Student: The target is peptidase M15A from Bacillota. Its sequence, possibly a single domain, is: MNNIQISKNFKLKEFQCGDGGYQVRLDSQVLKKLQELREQTGRPVLINSGYRTPSYNQQVGGSPRSQHLLGKAADIMVPGMELESLARVAEGIGFGGIGIYRTFIHVDVRSEKVRWKG

The starting binder is: QTAREELEEYQKEFDKAEEKLFDEVEKAEDELEKQGASKKERHKAGGKLFDEAGYEKKWKKLSNMMIAQ

Structure prediction before any mutation:
């Protein structure tokens, strides 16, 4: 139902909550920065997780303070790209929070710079 | 009065409630951490605060009002 193109390379549906519903929330700065990341890498960016409702976030073990609850975060991967290299690109674009996990990175638009490994 | 004015008023009320709720969750988690609570226990307590506040229903109402514009 969110099958709407919202930038050159992204549809709103890619950011909806993963619980099978239609709930979606997306901060414009997340979209802007992800489009920049897509253009700088020149590769498809897969959105593993975008917006999460509180109930879904709890179900998947997320923090109740997660930026995903506000539509201000995305868990992403770029097939064929090392996660550390992807994180460096995200750093240069200016994402506030960047977390490196085993198969993806988390990016968000919080005001403070926060870096971590999961 | 107008639908746009109602949306703007509800948006302001929602934003204030949201900020207050996130502050309450942070304080609850920090206090539990000082008491030695596990990550799982802290996350459960935070989730309960969201449930008690009726947050998902309030967000859905705001989202529906925005779509109606």
């Amino acid at each position: 139902m969110n099958n709407i193109q919202i930038s050159k390379n992204f549809k709103l549906k890619e950011f909806q909550c993963g619980d099978g519903g239609y709930q979606v929330r997306l901060d414009s700065q997340v979209l802007k920065k992800l489009q920049e990341l897509r253009e700088q890498t020149g590769r498809p960016v897969l959105i593993n997780s975008g917006y999460r409702t509180p109930s879904y976030n709890q179900q998947v073990g997320g923090s109740p303070r997660s930026q995903h609850l506000l539509g201000k975060a995305a868990d992403i991967m770029v097939p064929g790209m090392e996660l550390e290299s992807l994180a460096r690109v995200a750093e240069g674009i200016g994402f506030g929070g960047i977390g490196i996990y085993r198969t993806f990175i988390h990016v968000d638009v919080r005001s403070e710079k926060v870096r971590w490994k999961g | 009065q107008t639908a746009r004015e109602e949306l703007e008023e509800y948006q302001k009320e929602f934003d204030k409630a949201e900020e207050k709720l996130f502050d309450e969750v942070e304080k609850a988690e920090d206090e539990l951490e000082k008491q030695g609570a596990s990550k799982k226990e802290r996350h459960k307590a935070g989730g309960k605060l969201f449930d008690e506040a009726g947050y998902e229903k309030k967000w859905k109402k705001l989202s529906n009002m925005m779509i109606a514009q």

What is the site like?

Tutor: It is mostly loops and short helical stretches, with the target's Pro54 and Pro64 offering packing surfaces and Arg25 and Arg65 supplying positive charge. Every structure and outcome here is a computed prediction, not a measurement. Substitutions are in the binder, and each mutant is compared with the current lead, initially the starting design.

Student: How does Phe50→Met + Tyr55→Trp affect complex formation? Both original rings touch target Pro54; Phe50 also meets Pro64, and Tyr55 hydrogen-bonds to Arg25.

Tutor: It is predicted to be strongly disfavoured. No reliable pose emerges, perhaps because packing around the prolines is disturbed.

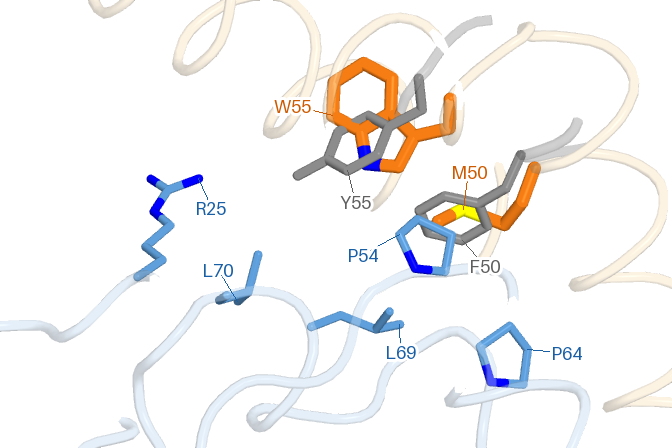
Phe50→Met + Tyr55→Trp near target Arg25, Pro54 and Pro64, with old side chains gray, new ones orange and target residues blue. Throughout, dashed lines are the polar contacts of just the one model drawn; only those that persist from model to model count as bonds in the text.

Student: What is the verdict on Phe22→Trp + Tyr55→Phe? Phe22 rests against target Arg65, Leu69 and Leu70.

Tutor: Very unfavourable; predicted binding drops sharply, with no dependable pose. Extra bulk or the missing hydroxyl could be responsible.

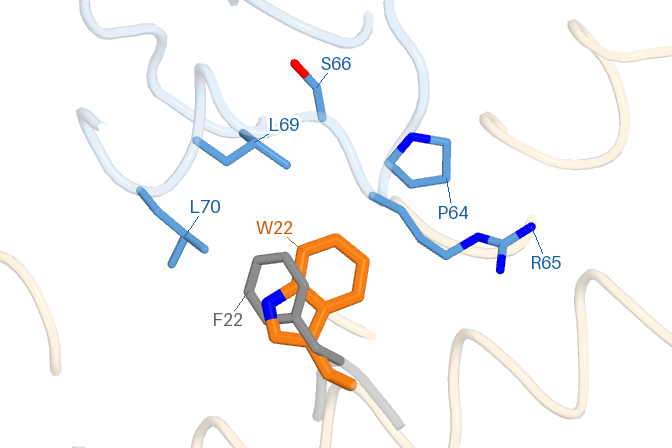
Phe22→Trp beside target Arg65, Leu69 and Leu70.

Student: Does Lys12→Glu + His43→Tyr hurt or help? Lys12 has no lasting contact; His43, in helix 2, hydrogen-bonds to target Gly62's backbone and touches Ser63 and Pro64.

Tutor: It helps predicted binding and becomes the current lead. Tyr43 loses the hydrogen bond but lies along target Gly61 through Pro64. A broader ring may suit that loop, though Glu12 could contribute without touching it.

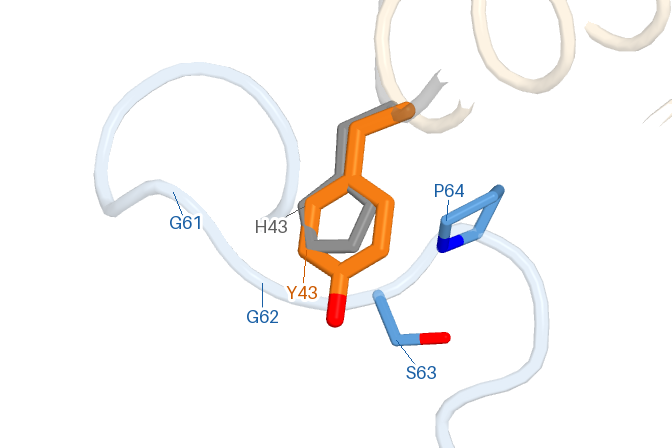
His43→Tyr beside target Gly61, Gly62, Ser63 and Pro64.

Student: What affinity change is expected for Asp51→Arg + Tyr55→Leu? Asp51 grazes target Gln58, while Tyr55 spans Arg25 and Pro54.

Tutor: A large predicted decrease, with no trustworthy pose. Tyr55 is again replaced, which suggests it matters, but never alone.

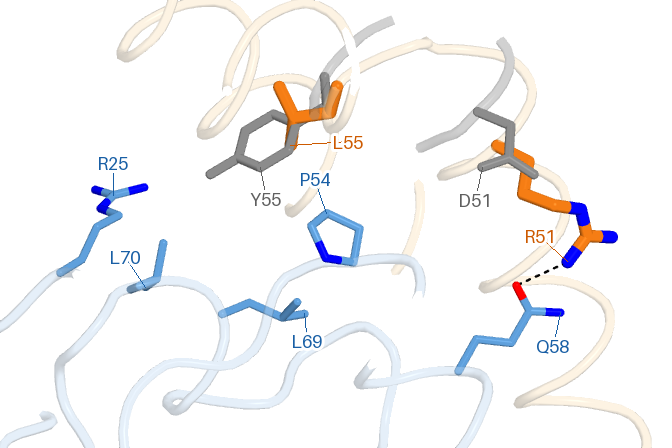
Asp51→Arg + Tyr55→Leu near target Arg25, Pro54 and Gln58.

Student: Is Gly47→Trp tolerated? This helix 2 glycine only brushes target Gln58 and Pro64.

Tutor: Yes, and predicted affinity improves, so it joins the current lead. Trp47 contacts target Pro54, Asn57, Gln58, Ser63, Pro64 and Leu69, apparently filling space that glycine leaves empty.

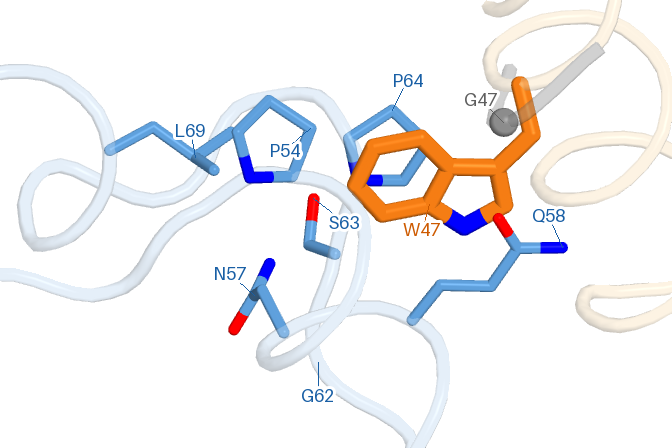
Gly47→Trp among target Pro54, Asn57, Gln58, Pro64 and Leu69.

Student: Does Tyr43→Val + Glu56→Met loosen the hold? Tyr43 covers the target's Gly62 loop; Glu56, in helix 3, touches target Pro54 and hydrogen-bonds to Ser55's side chain and backbone.

Tutor: Yes, the modelled hold is much reduced. Val43 reaches only target Pro64, and Met56 keeps its packing without the hydrogen bonds. Either loss could matter.

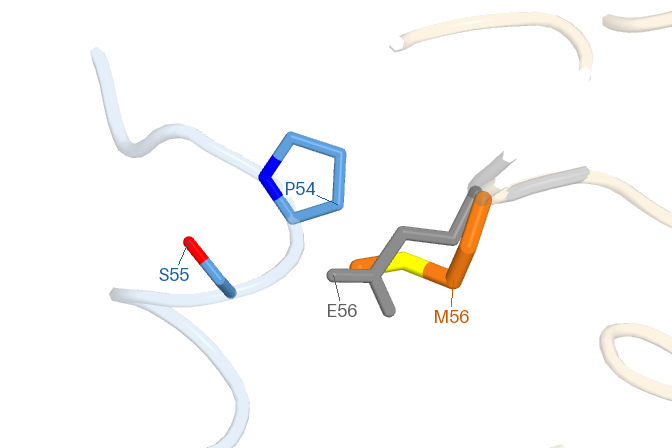
Glu56→Met beside target Pro54 and Ser55.

Student: What does Glu26→Tyr + Glu29→Gln do to complex formation? Both helix 1 glutamates lie against target Arg65.

Tutor: It is predicted to be disfavoured. Both replacements still touch that arginine, and Tyr26 hydrogen-bonds to its backbone and to target Gln67. Removing two negative charges probably outweighs those gains.

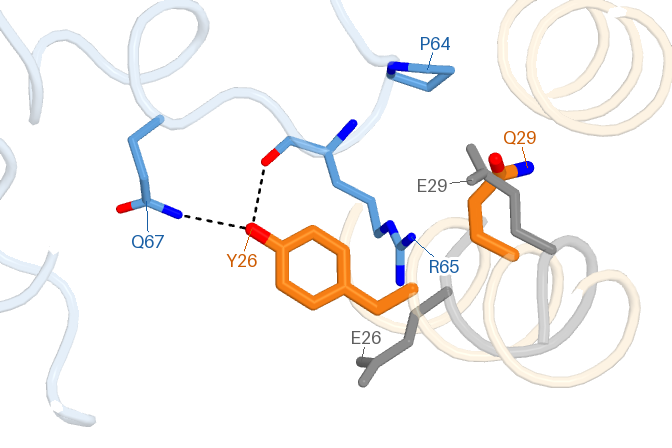
Glu26→Tyr + Glu29→Gln near target Arg65 and Gln67.

Student: Your verdict on Glu29→Arg + Ser63→Ala? Glu29 meets target Arg65, and the binder's Ser63 hydrogen-bonds to target Gln23.

Tutor: Very unfavourable; computed binding falls steeply. Arg29 puts positive charge beside target Arg65, which loses its salt bridge to binder Asp30, and Ala63 cannot make the hydrogen bond. Repulsion is plausibly part of the cost.

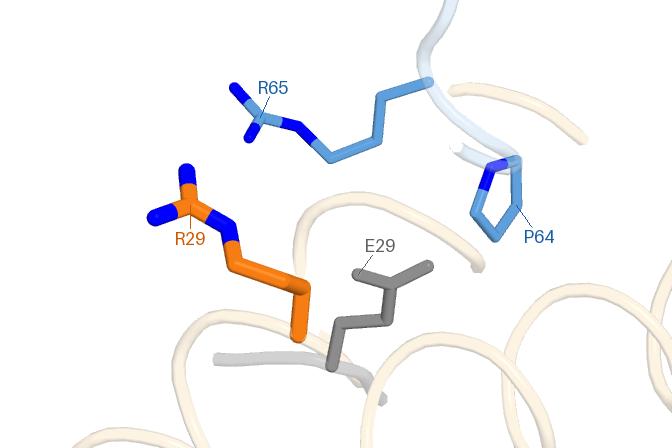
Glu29→Arg beside target Pro64 and Arg65.

Student: Does Glu29→Lys + Tyr55→His hurt or help? The originals meet target Arg65 and the Arg25–Pro54 patch, respectively.

Tutor: It hurts predicted binding. Lys29 also brings like charge to target Arg65, while His55 scarcely reaches either partner. Both changes may contribute.

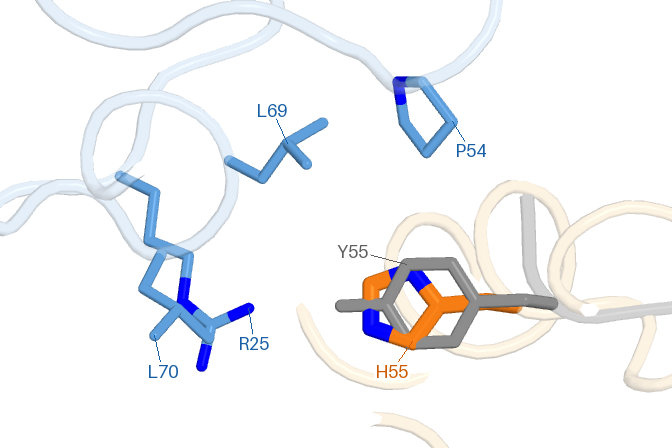
Tyr55→His near target Arg25 and Pro54.

Student: What affinity change do you expect from Glu18→Tyr + Glu26→Pro? Glu18, in helix 1, salt-bridges to target Arg25 and touches Leu70; Glu26 meets Arg65.

Tutor: A large predicted decrease, without a credible pose. Two acids disappear, and proline may distort the helix.

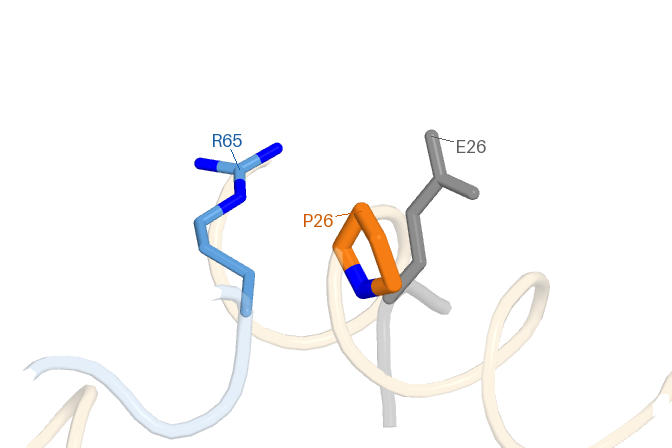
Glu26→Pro beside target Arg65.

Student: Is Glu18→Asp + Lys60→Gln tolerated? Glu18 has those same two partners, and Lys60 skims target Gln23.

Tutor: No, much predicted affinity is lost. Asp18 keeps the salt bridge but misses target Leu70. Gln60 hydrogen-bonds to target Gln23, while binder Ser63 stops doing so. Glutamate's reach may matter alongside its charge.

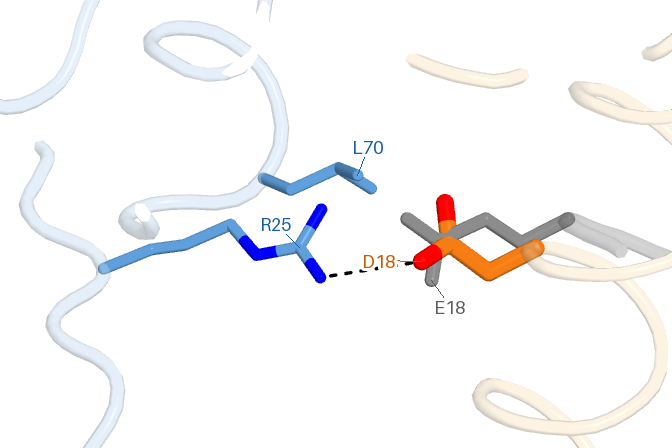
Glu18→Asp near target Arg25 and Leu70.

Student: Does Glu18→Ile + Glu29→Leu weaken the hold? Each glutamate faces a target arginine.

Tutor: Yes, greatly in the prediction, and the pose is uncertain. Hydrocarbon side chains presumably cannot replace the charge pairing.

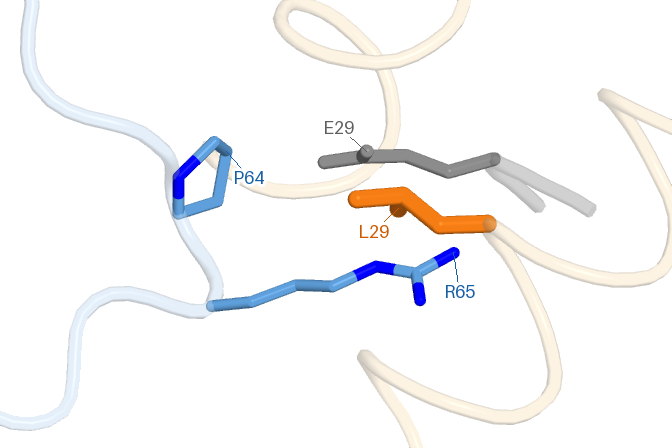
Glu29→Leu beside target Pro64 and Arg65.

Student: How does Trp47→Tyr affect complex formation? Trp47 sits between the target's two prolines.

Tutor: It is predicted to leave it about unchanged, so Trp47 stays. Tyr47 touches both prolines and hydrogen-bonds to target Asn57 and the backbones of Gln58, Gly62 and Ser63. Polar contacts may compensate for the smaller ring.

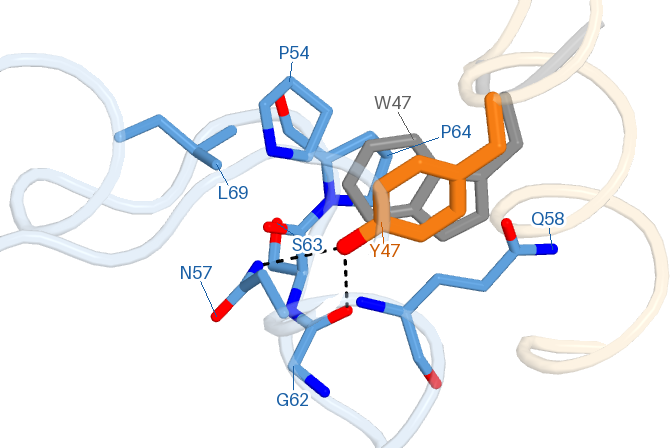
Trp47→Tyr among target Pro54, Asn57, Gln58, Gly62, Ser63 and Pro64.

Student: And the verdict on Lys60→Met, where lysine hardly reaches target Gln23?

Tutor: Neutral; predicted binding is essentially flat, and Lys60 stays. Met60 leans on that glutamine, but the contact seems to add little.

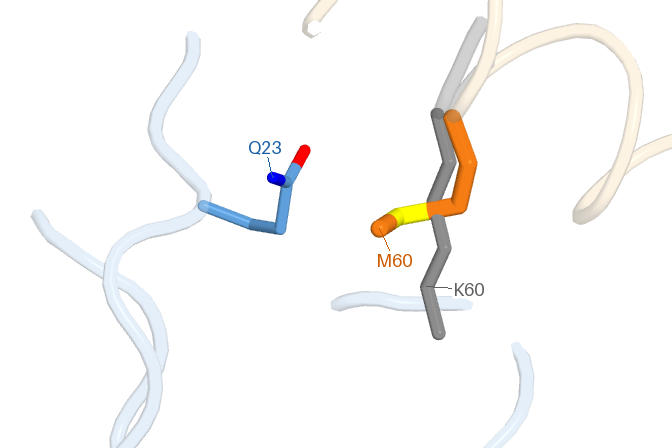
Lys60→Met beside target Gln23.

Student: Does Asp30→Glu + Trp47→Thr hurt or help? Asp30 salt-bridges to target Arg65, and Trp47 lies between the prolines.

Tutor: It hurts predicted binding badly, leaving no convincing pose. Since Glu30 keeps the charge, losing the large ring is the likelier cause, though that is not isolated.

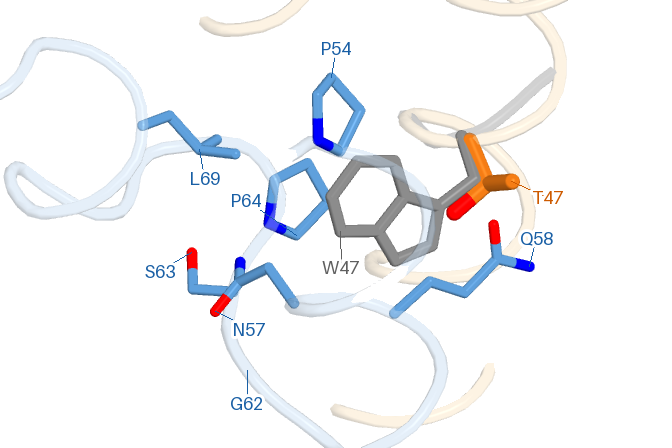
Trp47→Thr among target Pro54, Gln58, Pro64 and Leu69.

Student: What is the expected affinity change for Glu56→Trp? Glu56 touches target Pro54 and hydrogen-bonds twice to Ser55.

Tutor: A large predicted decrease. Trp56 retains only target Pro54, and binder Trp47 loses several contacts. As with methionine, the bonds to target Ser55 vanish, suggesting that packing cannot replace them.

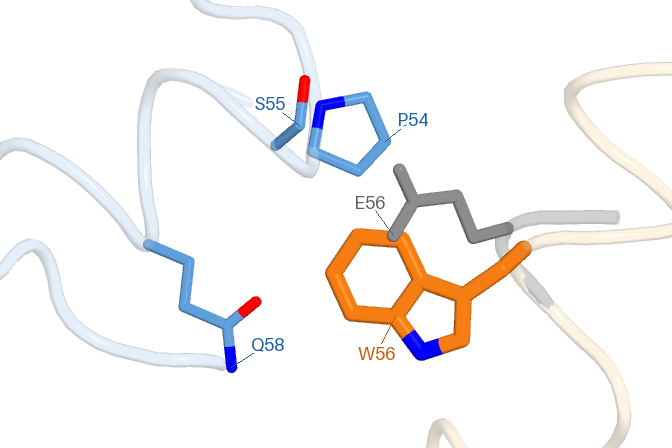
Glu56→Trp near target Pro54, Ser55 and Gln58.

Student: Is Phe50→Gln + Ser63→His tolerated? Phe50 touches target Pro54, Pro64 and Leu69; binder Ser63 hydrogen-bonds to target Gln23.

Tutor: Yes, predicted affinity improves, making this the current lead. Gln50 touches target Pro64 and hydrogen-bonds to its backbone. His63 keeps the bond to target Gln23 while packing along Tyr22 through Val24. Either could explain the gain.

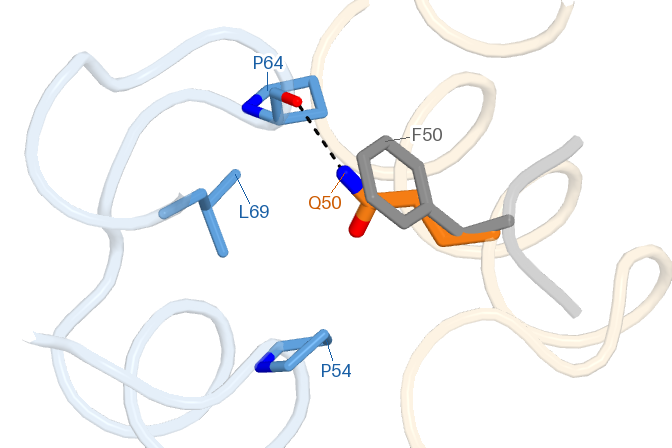
Phe50→Gln near target Pro54, Pro64 and Leu69.

Student: Which design is best overall?

Tutor: That one, carrying Lys12→Glu + His43→Tyr + Gly47→Trp + Phe50→Gln + Ser63→His. It is predicted to bind far better than the start, with a confidently modelled interface.

Its sequence is: QTAREELEEYQEEFDKAEEKLFDEVEKAEDELEKQGASKKERYKAGWKLQDEAGYEKKWKKLHNMMIAQ

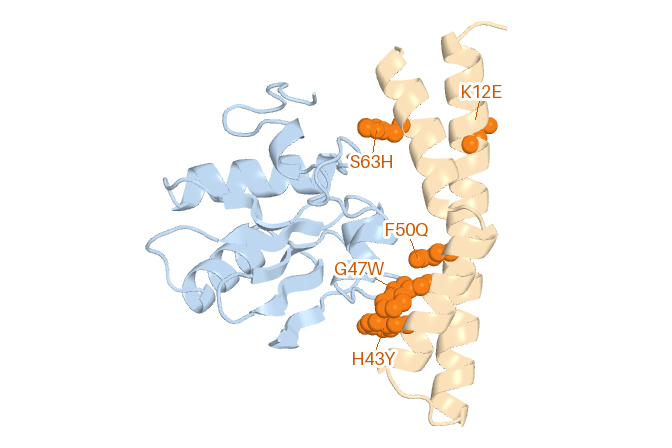
The final complex, with the target pale blue, the binder pale orange and side chains differing from the start as orange spheres.

Student: So what does this target want from a binder?

Tutor: The predictions favour acids facing its arginines: Glu18 for target Arg25, and Glu26 and Glu29 for target Arg65. Binder Phe22 covers target Leu69 and Leu70, and binder Tyr55 rests on target Pro54.

The clearest evidence, from single substitutions, favours a large aromatic at binder position 47, tryptophan or tyrosine, and Glu56 hydrogen-bonding to target Ser55. Paired changes support Tyr43 and Gln50 along the target's Pro64 loop, and His63 beside target Gln23, which binder Trp59 also engages.

The predictions argue against positive charge at binder position 29, a small residue at 47 and hydrophobic replacements at 56. Shortening Glu18 or replacing Tyr55 also looks risky, although neither change appears alone.